# Improving a Minibinder Against an AraC-Type Domain, Step by Step

The target is the AraC-type arabinose-binding/dimerisation domain-containing protein from Deinococci.

Target sequence: MNLLEKARYGAVRGVELLADHPEVRLVLFSLQEGQEVKGRGEPWVFLLALEGEGVLWAGERSLEARAGTLLMAEPGEPHGARAGQGRFLVLGIIAPRP

Starting binder sequence: QLDFIADAFAIMSGGKLSDEDYTEKAKELVELAKGDPKMKKALENAINDREKFKKLMKKMYKKMSDSKKNKVEDVLIEILQ

Predicted starting complex, target first:
Amino acid sequence: MNLLEKARYGAVRGVELLADHPEVRLVLFSLQEGQEVKGRGEPWVFLLALEGEGVLWAGERSLEARAGTLLMAEPGEPHGARAGQGRFLVLGIIAPRP
Amino acid sequence: QLDFIADAFAIMSGGKLSDEDYTEKAKELVELAKGDPKMKKALENAINDREKFKKLMKKMYKKMSDSKKNKVEDVLIEILQ
């Protein structure tokens, strides 16, 4: 599958469950300006920017993000992704699935 | 290709959430229907029938404004984690 081709941008955030296995869950977030996703749970969460620009955060840490930027959220940390001045495509990897 | 609403409810229905956690999230979704009293009542009556609840939520979601759809997504995104 090509994740850039799966992106779905619009007034309703694109959220797609790509895989759901006991050891790992993959979710694709297609965000545009003004849009954000948030999470918090017991699994490790990895947020990988695939395209565009935005911010990834976990706990009190934040990163200006572009394609290739990875942020790792430890168990229990609140985390999220926010689009910058355009489109922002983010892969969420949740391990293990809760 | 996966339908996010159906996938999120498969997670809720598959027993991966406690009955308490499921009920809490289901009640949050019911409150998003308060602008449609008939649908809200139907959802309330179906809370303990997870397959019926899923079908009603999908029906409501298709008719919702974009703003309300994003609020439904907020609840469902929390379930993923």

None of the binders described here has been made or tested, so the structures and the effects on binding are all computed predictions.

## Step 1: L2W + D74W

The first pair of changes touched both ends of the binder. L2, in helix 1, packed on the target's L17 and L18. D74, in helix 5, formed a salt bridge with the target's R13. Both became tryptophan.

The double variant was predicted to bind far worse, so the starting design remained the working design. The model no longer placed the pair of proteins with any confidence, so no new contacts can be read. One likely factor is that tryptophan carries no charge to pair with the target's R13, though L2W may have contributed too.

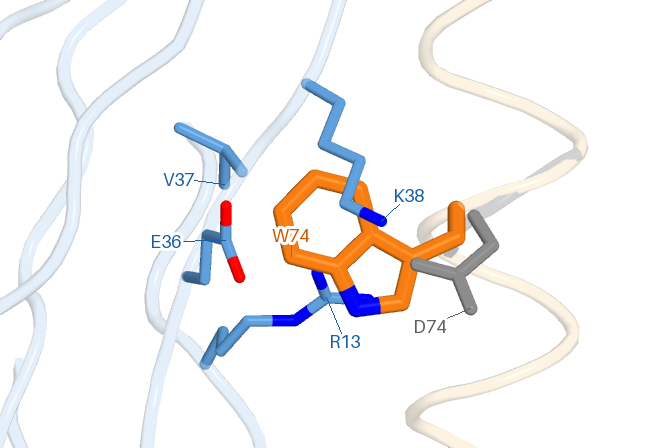
D74W, with the new side chain in orange, the old one in gray and the target's R13, E36, V37 and K38 in blue; the variant is laid onto the earlier design's pose. In every panel, a dashed line is a polar contact in that particular model; the discussion ignores those that don't recur across predictions.

## Step 2: E20K + L80I

E20, in helix 2, had no lasting contact with the target. L80, near the end of helix 5, made a backbone H-bond to the target's R25 and packed on R25 and V27. The changes were E20K and L80I.

Computed binding went down, and the working design was kept. I80 held the backbone bond and the contact with V27 but no longer packed on R25. Farther along helix 5, D66 lost its contacts with the target's A11 and V12, and K69 lost V12. I77 gained V37 and Q81 gained F29, which did not make up the difference. Isoleucine is as greasy as leucine but shaped differently, so it may have fitted less well here. E20K cannot be excluded as a cause.

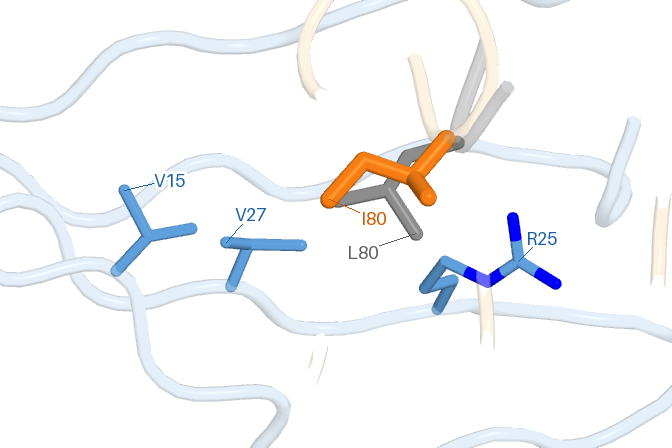
L80I beside the target's V15, R25 and V27.

## Step 3: F4I + N70D

F4, in helix 1, packed on the target's V15. N70, in helix 5, was richly bonded: its side chain made H-bonds to the backbone of the target's A11 and R13 and to the side chain of R13, while its own backbone also bonded to R13. This step tried F4I together with N70D.

The result was expected to be a much weaker binder, and the working design did not change. The complex could not be modelled reliably, so the fate of those bonds is unknown. A charged carboxylate is not a like-for-like replacement for a neutral amide, and isoleucine lacks phenylalanine's ring; either loss could have mattered.

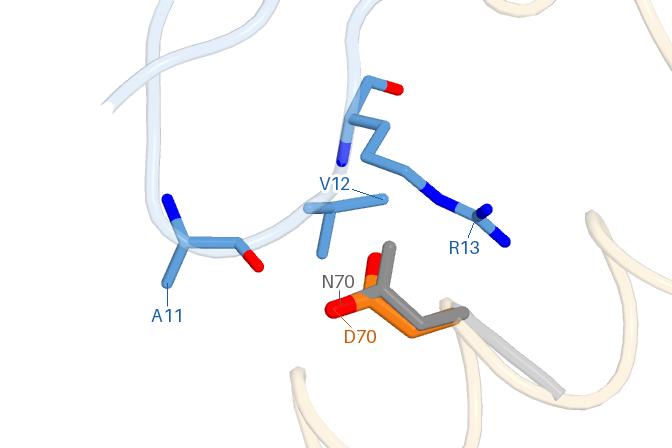
N70D near the target's A11, V12 and R13, with the variant laid onto the earlier design's pose.

## Step 4: Q1S + E73Q

Q1, at the start of the chain, only brushed the target's K6 and E16. E73, in helix 5, packed on the target's R13 and formed a salt bridge with it. The changes were Q1S and E73Q.

This pair was predicted to bind better, and it became the working design. S1 had no lasting contact. Q73 gave up the salt bridge but still packed on R13, and its side chain now made H-bonds to both the backbone and the side chain of that residue. Q81 also picked up a contact with the target's I94. A neutral amide probably suits this spot because it can bond with polar backbone, while D74 still supplied a negative charge for R13. The two changes were not separated, so the credit is shared.

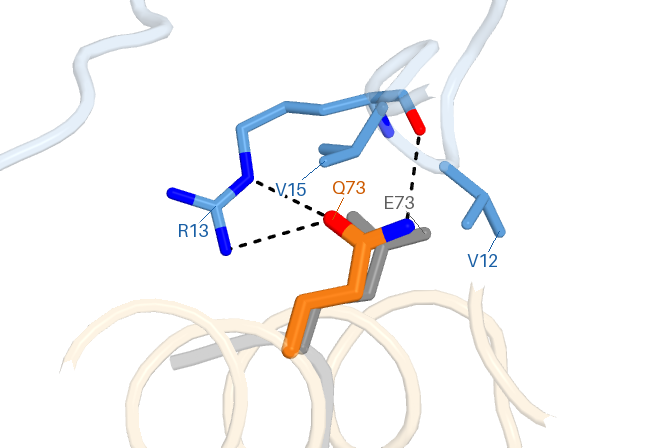
E73Q beside the target's V12, R13 and V15.

## Step 5: L2I + D74I

In the new working design, L2 no longer had a steady contact with the target, while D74 kept its salt bridge with the target's R13. Both residues were changed to isoleucine.

Binding was predicted to be greatly diminished, and the pair was dropped. Again the model offered no trustworthy arrangement of the complex. As with tryptophan in step 1, a greasy side chain at position 74 leaves the target's R13 without its charged partner, which is a plausible reason for the drop.

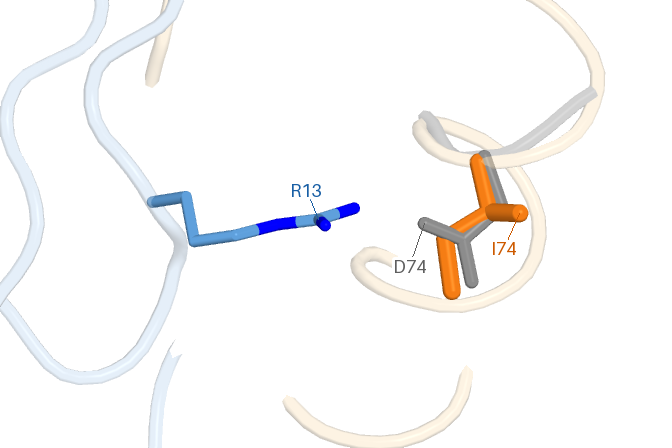
D74I beside the target's R13, with the variant laid onto the earlier design's pose.

## Step 6: Q73E + I77E

Q73 made side-chain H-bonds to the backbone and side chain of the target's R13 and packed on it. One turn further along helix 5, I77 packed on the target's V15 and F29. Both became glutamate, which at position 73 restored the starting residue.

The variant was expected to be a far weaker binder, so the working design stood. No dependable pose emerged. Since glutamate had been present at position 73 at the start, the more suspicious change is I77E, which puts a negative charge against a greasy patch. That remains an inference, because I77E was not tried alone.

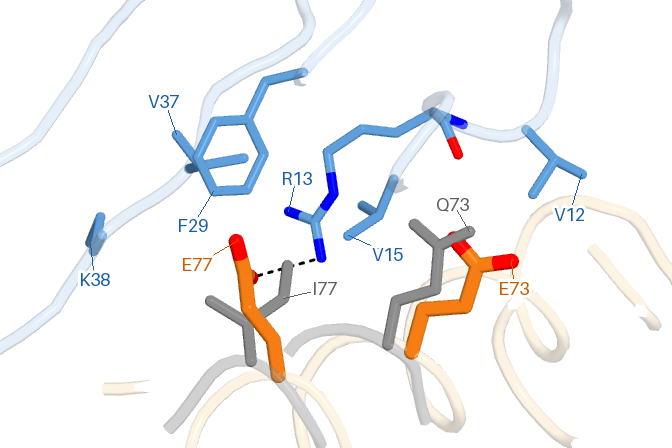
Q73E and I77E with the target's V12, R13, V15, F29, V37 and K38.

## Step 7: K16E + M60N

K16 sat in a loop, its positive charge close to two of the target's arginines, R25 and R97. M60, in helix 4, had no steady contact with the target. The changes were K16E and M60N.

Computed binding went up, and both changes were carried forward. E16 touched R25 and R97 only lightly, and N60 still made no lasting contact. The simplest reading is electrostatic: a positive charge near two arginines was replaced by a negative one. M60N may have helped as well, in a way the contacts do not show.

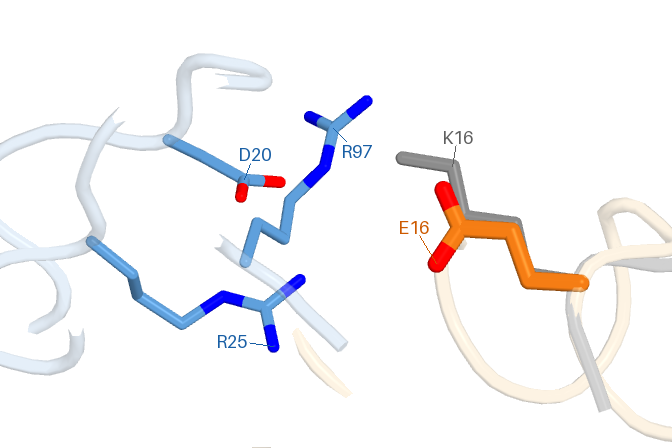
K16E near the target's D20, R25 and R97.

## Step 8: I11E + D66E

I11, in helix 1, lightly touched the target's L17, D20 and R25. D66, in helix 5, packed on the target's A11 and V12. Both became glutamate.

The change was predicted to hurt binding badly, and the working design was retained. Yet the contacts looked respectable: E11 formed a salt bridge with the target's R25, and E66 still packed on A11 and V12. The contact list therefore does not explain the drop. Perhaps the new charge at position 11 was costly where a greasy side chain had been.

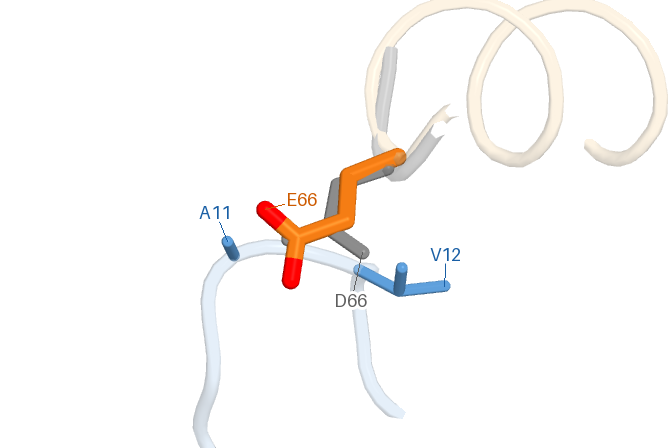
D66E beside the target's A11 and V12.

## Step 9: I11V + D66Y

The same two positions were changed again, this time to I11V and D66Y. I11 still had its light contacts with the target's L17, D20 and R25, and D66 its packing on A11 and V12.

The pair was predicted to bind worse, though the drop was not rated as large as in step 8. The working design was unchanged. V11 kept faint contacts with D20 and R25 but lost L17, Y66 still packed on A11 and V12, and E16 gained a salt bridge with the target's R97. Valine is smaller than isoleucine and may have filled less space, but the contacts give no clear answer.

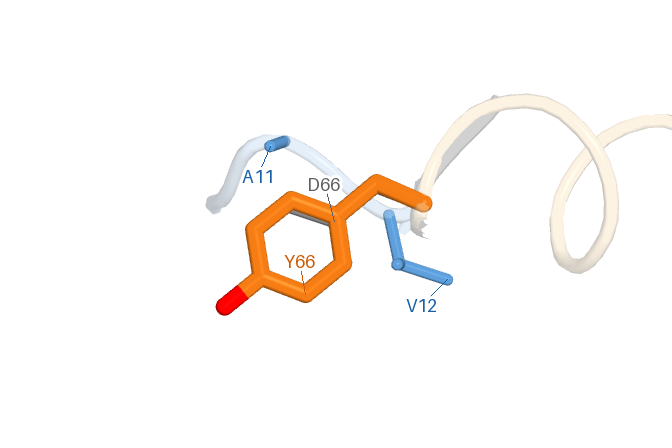
D66Y beside the target's A11 and V12.

## Step 10: D7R + L17F

D7, in helix 1, packed on the target's L17. The binder's own L17, in a loop, had no steady contact with the target. The changes were D7R and L17F.

Predicted binding was essentially unchanged, so the pair was not adopted. R7 still packed on the target's L17 and added a salt bridge with the target's D20, while F17 stayed out of steady contact. The extra charge pair may have been offset by a cost elsewhere; one more listed contact did not mean a better prediction.

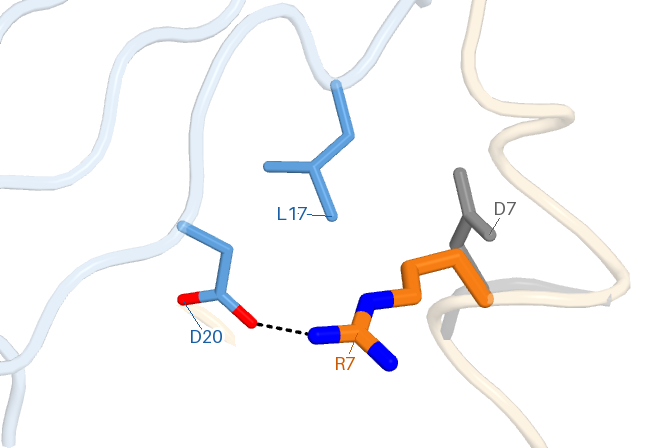
D7R beside the target's L17 and D20.

## Step 11: V30I + K54A

Neither residue here had a steady contact with the target: V30 lay in helix 2 and K54 in helix 4. They became isoleucine and alanine.

The pair was predicted to boost binding, and it joined the working design. I30 and A54 still did not touch the target steadily, but E16 now formed a salt bridge with the target's R25. Changes away from the interface can act by altering how the binder itself packs, which may be what happened, though the contacts cannot show it or say which change mattered.

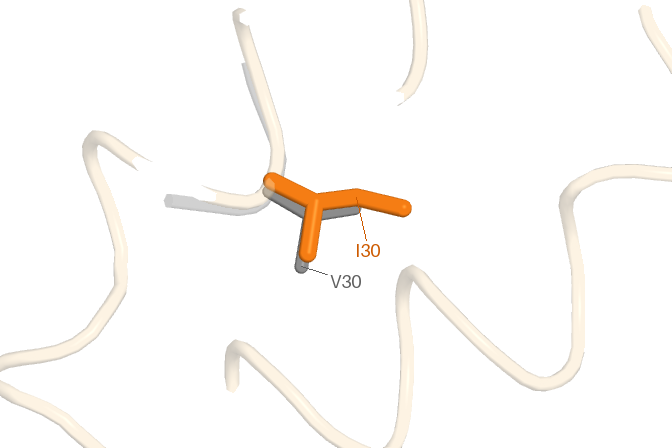
V30I, with no target residue close enough to be drawn.

## Step 12: I11Y + I79Y

I11 lightly touched the target's L17, D20 and R25, and I79, in helix 5, lightly touched R25 and P98. Both were changed to tyrosine.

This was expected to be a much weaker binder, and the working design was kept. There were gains: Y11's side chain made an H-bond to the backbone of P98, Y79's backbone bonded to R25, and Q81 packed on the target's H79. Against these, E16 lost its salt bridge with R25, N70 its packing on R13, and I77 its packing on V15. Two bulky side chains probably disturbed their neighbors.

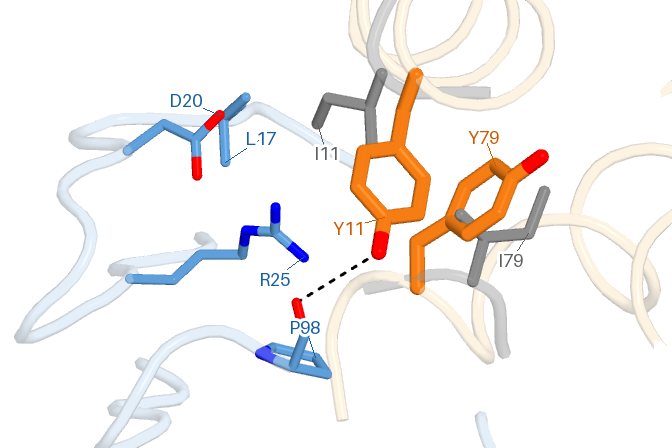
I11Y and I79Y with the target's L17, D20, R25 and P98.

## Step 13: F4L + I79V

F4 packed on the target's V15, and I79 had its light contacts with R25 and P98. Here each gave way to a smaller greasy residue, F4L and I79V.

Predicted binding fell sharply, and neither change was kept. L4 still packed on V15, V79 kept only a faint touch on R25, and I77 gained a contact with the target's V37. Since the main contact survived, the loss may reflect less filled space, including the missing aromatic ring at position 4.

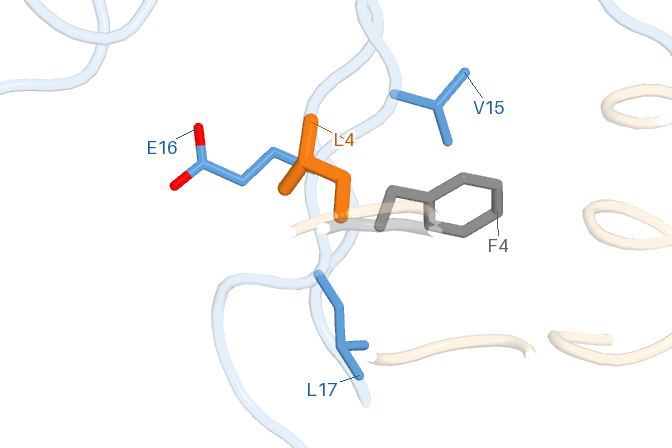
F4L beside the target's V15, E16 and L17.

## Step 14: I11Q + Q73W

I11 made its light contacts with L17, D20 and R25 of the target, and Q73 its H-bonds and packing on R13. The changes were I11Q and Q73W.

The variant was predicted to bind far worse, leaving the working design in place. Q11 made H-bonds to D20 and R25, but W73 swapped the R13 contacts for packing on V15. F4, N70 and I77 gained contacts with the target's E16, V12 and V37. E16 lost its salt bridge with R25, N70 its packing on R13, and L80 its packing on V27. Tryptophan cannot replace the amide's bonds to R13, a probable part of the loss.

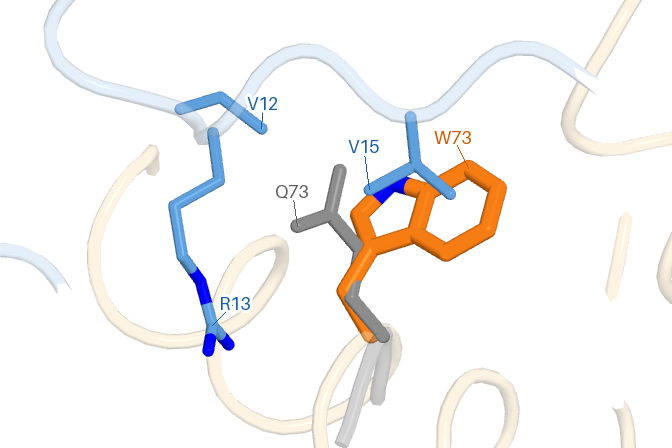
Q73W beside the target's V12, R13 and V15.

## Step 15: F4I + D7I

F4 packed on the target's V15 and D7 on its L17. Both became isoleucine.

Computed binding went down by a large margin, so the pair was set aside. Both new residues kept the old packing partners. S1 gained an H-bond to the target's E16, and L2 gained a backbone-to-backbone bond with the target's L17, but the binder's E16 lost its salt bridge with R25. Loss of the ring at position 4 is again a candidate, though D7I was changed alongside it.

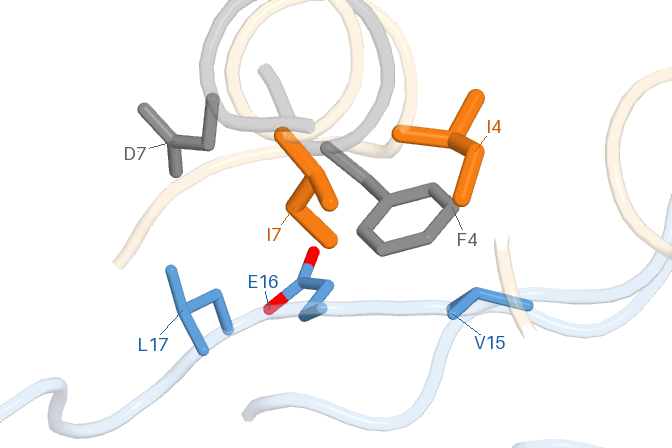
F4I and D7I with the target's V15, E16 and L17.

## Step 16: F4Y + E16Q

F4 still packed on V15, and the binder's E16 held its salt bridge with the target's R25. The changes were F4Y, which keeps a ring, and E16Q, which removes a charge.

The pair was expected to hurt binding severely, and the working design survived. Y4 packed on more of the target, namely V15, E16 and L17, and L2's backbone bonded to the target's R8. But Q16 only grazed R25 and R97, and Q81 lost its packing on G39. Neutral glutamine cannot form a salt bridge with R25, which fits the drop; tyrosine's added polar group may also have been unwelcome.

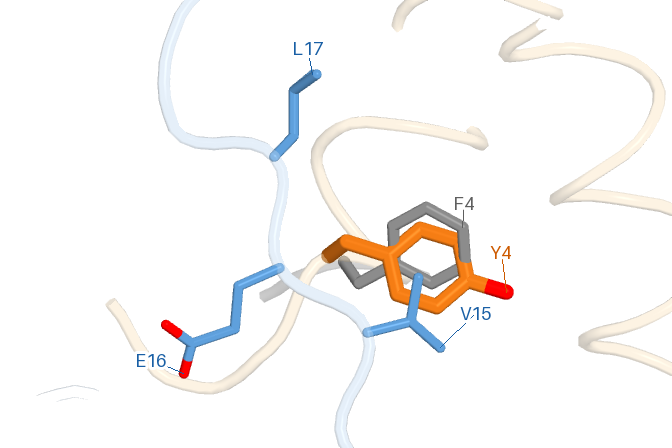
F4Y beside the target's V15, E16 and L17.

## Step 17: D74Q + L80M

D74 formed its salt bridge with the target's R13, and L80 made its backbone H-bond to R25 while packing on R25 and V27. They became glutamine and methionine.

Binding was predicted to be much weaker, and the working design was not replaced. The model could not settle on a credible complex. Glutamine is polar but uncharged, so it cannot restore the salt bridge with R13; whether L80M did harm too is unresolved.

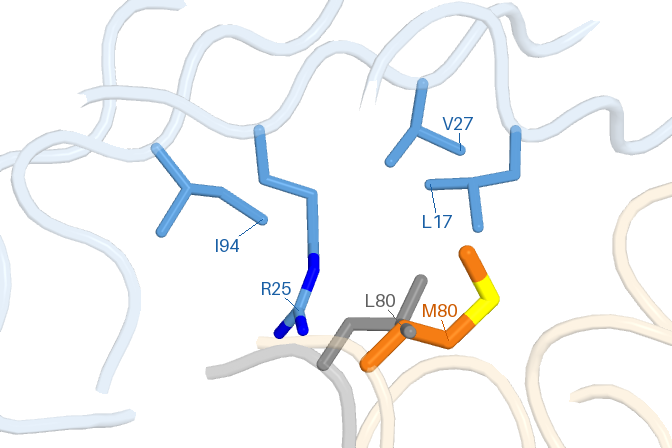
L80M near the target's L17, R25, V27 and I94, with the variant laid onto the earlier design's pose.

## Step 18: E16R + D74G

Both residues were acids paired with target arginines: E16 with R25, and D74 with R13. The changes were E16R and D74G.

The double variant was predicted to bind far worse and was not carried forward. R16 had no steady contact, and G74 kept only a backbone H-bond to R13. N70 lost its side-chain bond to the side chain of R13 and its packing there, and L80 lost V27. Removing two negative charges that faced arginines is the likeliest reason.

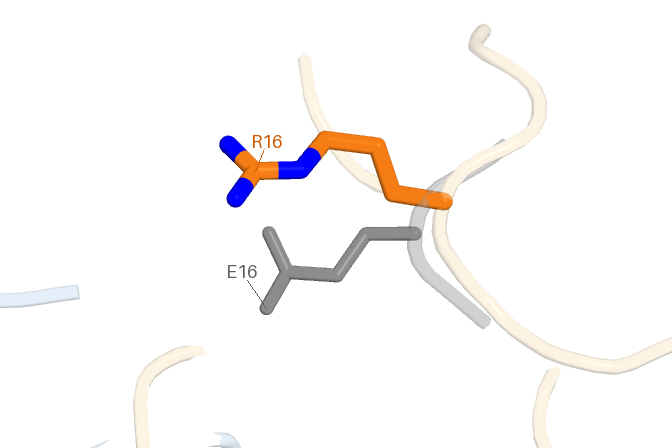
E16R, with the old binder laid onto the new pose and no target residue close enough to be drawn.

## Step 19: E16D + K69Y

E16 held its salt bridge with the target's R25, and K69, in helix 5, packed on the target's V12. The changes were E16D and K69Y.

The outcome was a large predicted loss of binding, so the working design stayed as it was. No reliable pose was obtained. Aspartate keeps the charge but is shorter, and may not have reached R25 as well; K69Y could equally have been at fault.

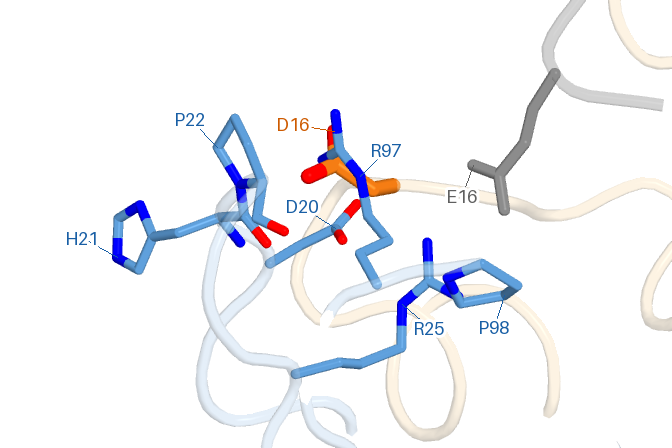
E16D near the target's D20, H21, P22, R25, R97 and P98, with the variant laid onto the earlier design's pose.

## The final design

The best design overall was the one reached at step 11. It carries Q1S, E73Q, K16E, M60N, V30I and K54A, and is predicted to bind far better than the starting design.

Final binder sequence: SLDFIADAFAIMSGGELSDEDYTEKAKELIELAKGDPKMKKALENAINDREKFAKLMKKNYKKMSDSKKNKVQDVLIEILQ

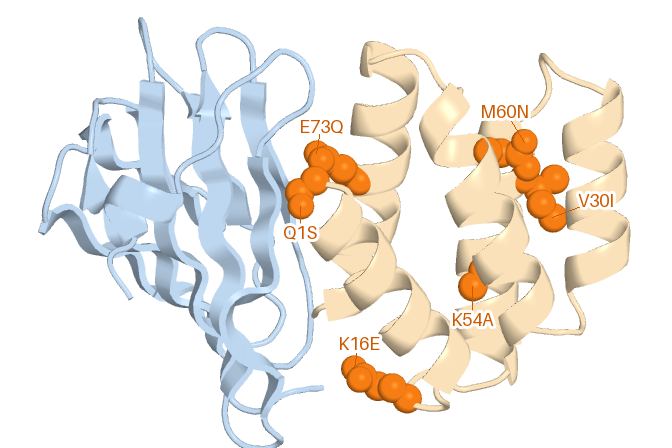
The whole final complex, with the target in pale blue, the binder in pale orange and the side chains that differ from the start shown as orange spheres.

## What this target wants from a binder

The predictions favor a helix that surrounds the target's R13 with polar and acidic groups. Position 74 should be an acid: tryptophan, isoleucine, glutamine and glycine all appeared in pairs with large predicted losses. Positions 70 and 73 suit amides that bond to R13 and its backbone, although glutamate at 73 was workable at the start.

Around the target's V15, the predictions favor phenylalanine at position 4 and a greasy residue at 77. Isoleucine, leucine and tyrosine at 4 all came in losing pairs, as did glutamate at 77. Leucine at 80 is the best supported choice near R25 and V27.

Near the target's R25 and R97, position 16 favors glutamate. Lysine was the weaker starting point, and glutamine, arginine and aspartate were all in pairs that fell far behind. Isoleucine at 11 and 79 is best left alone, despite its light contacts. Position 7 seems more forgiving, since arginine there made little difference.

Nearly every lesson comes from paired changes, so each is a lead rather than a proof. New contacts alone are also a poor guide: several variants gained H-bonds or salt bridges and were still predicted to bind worse.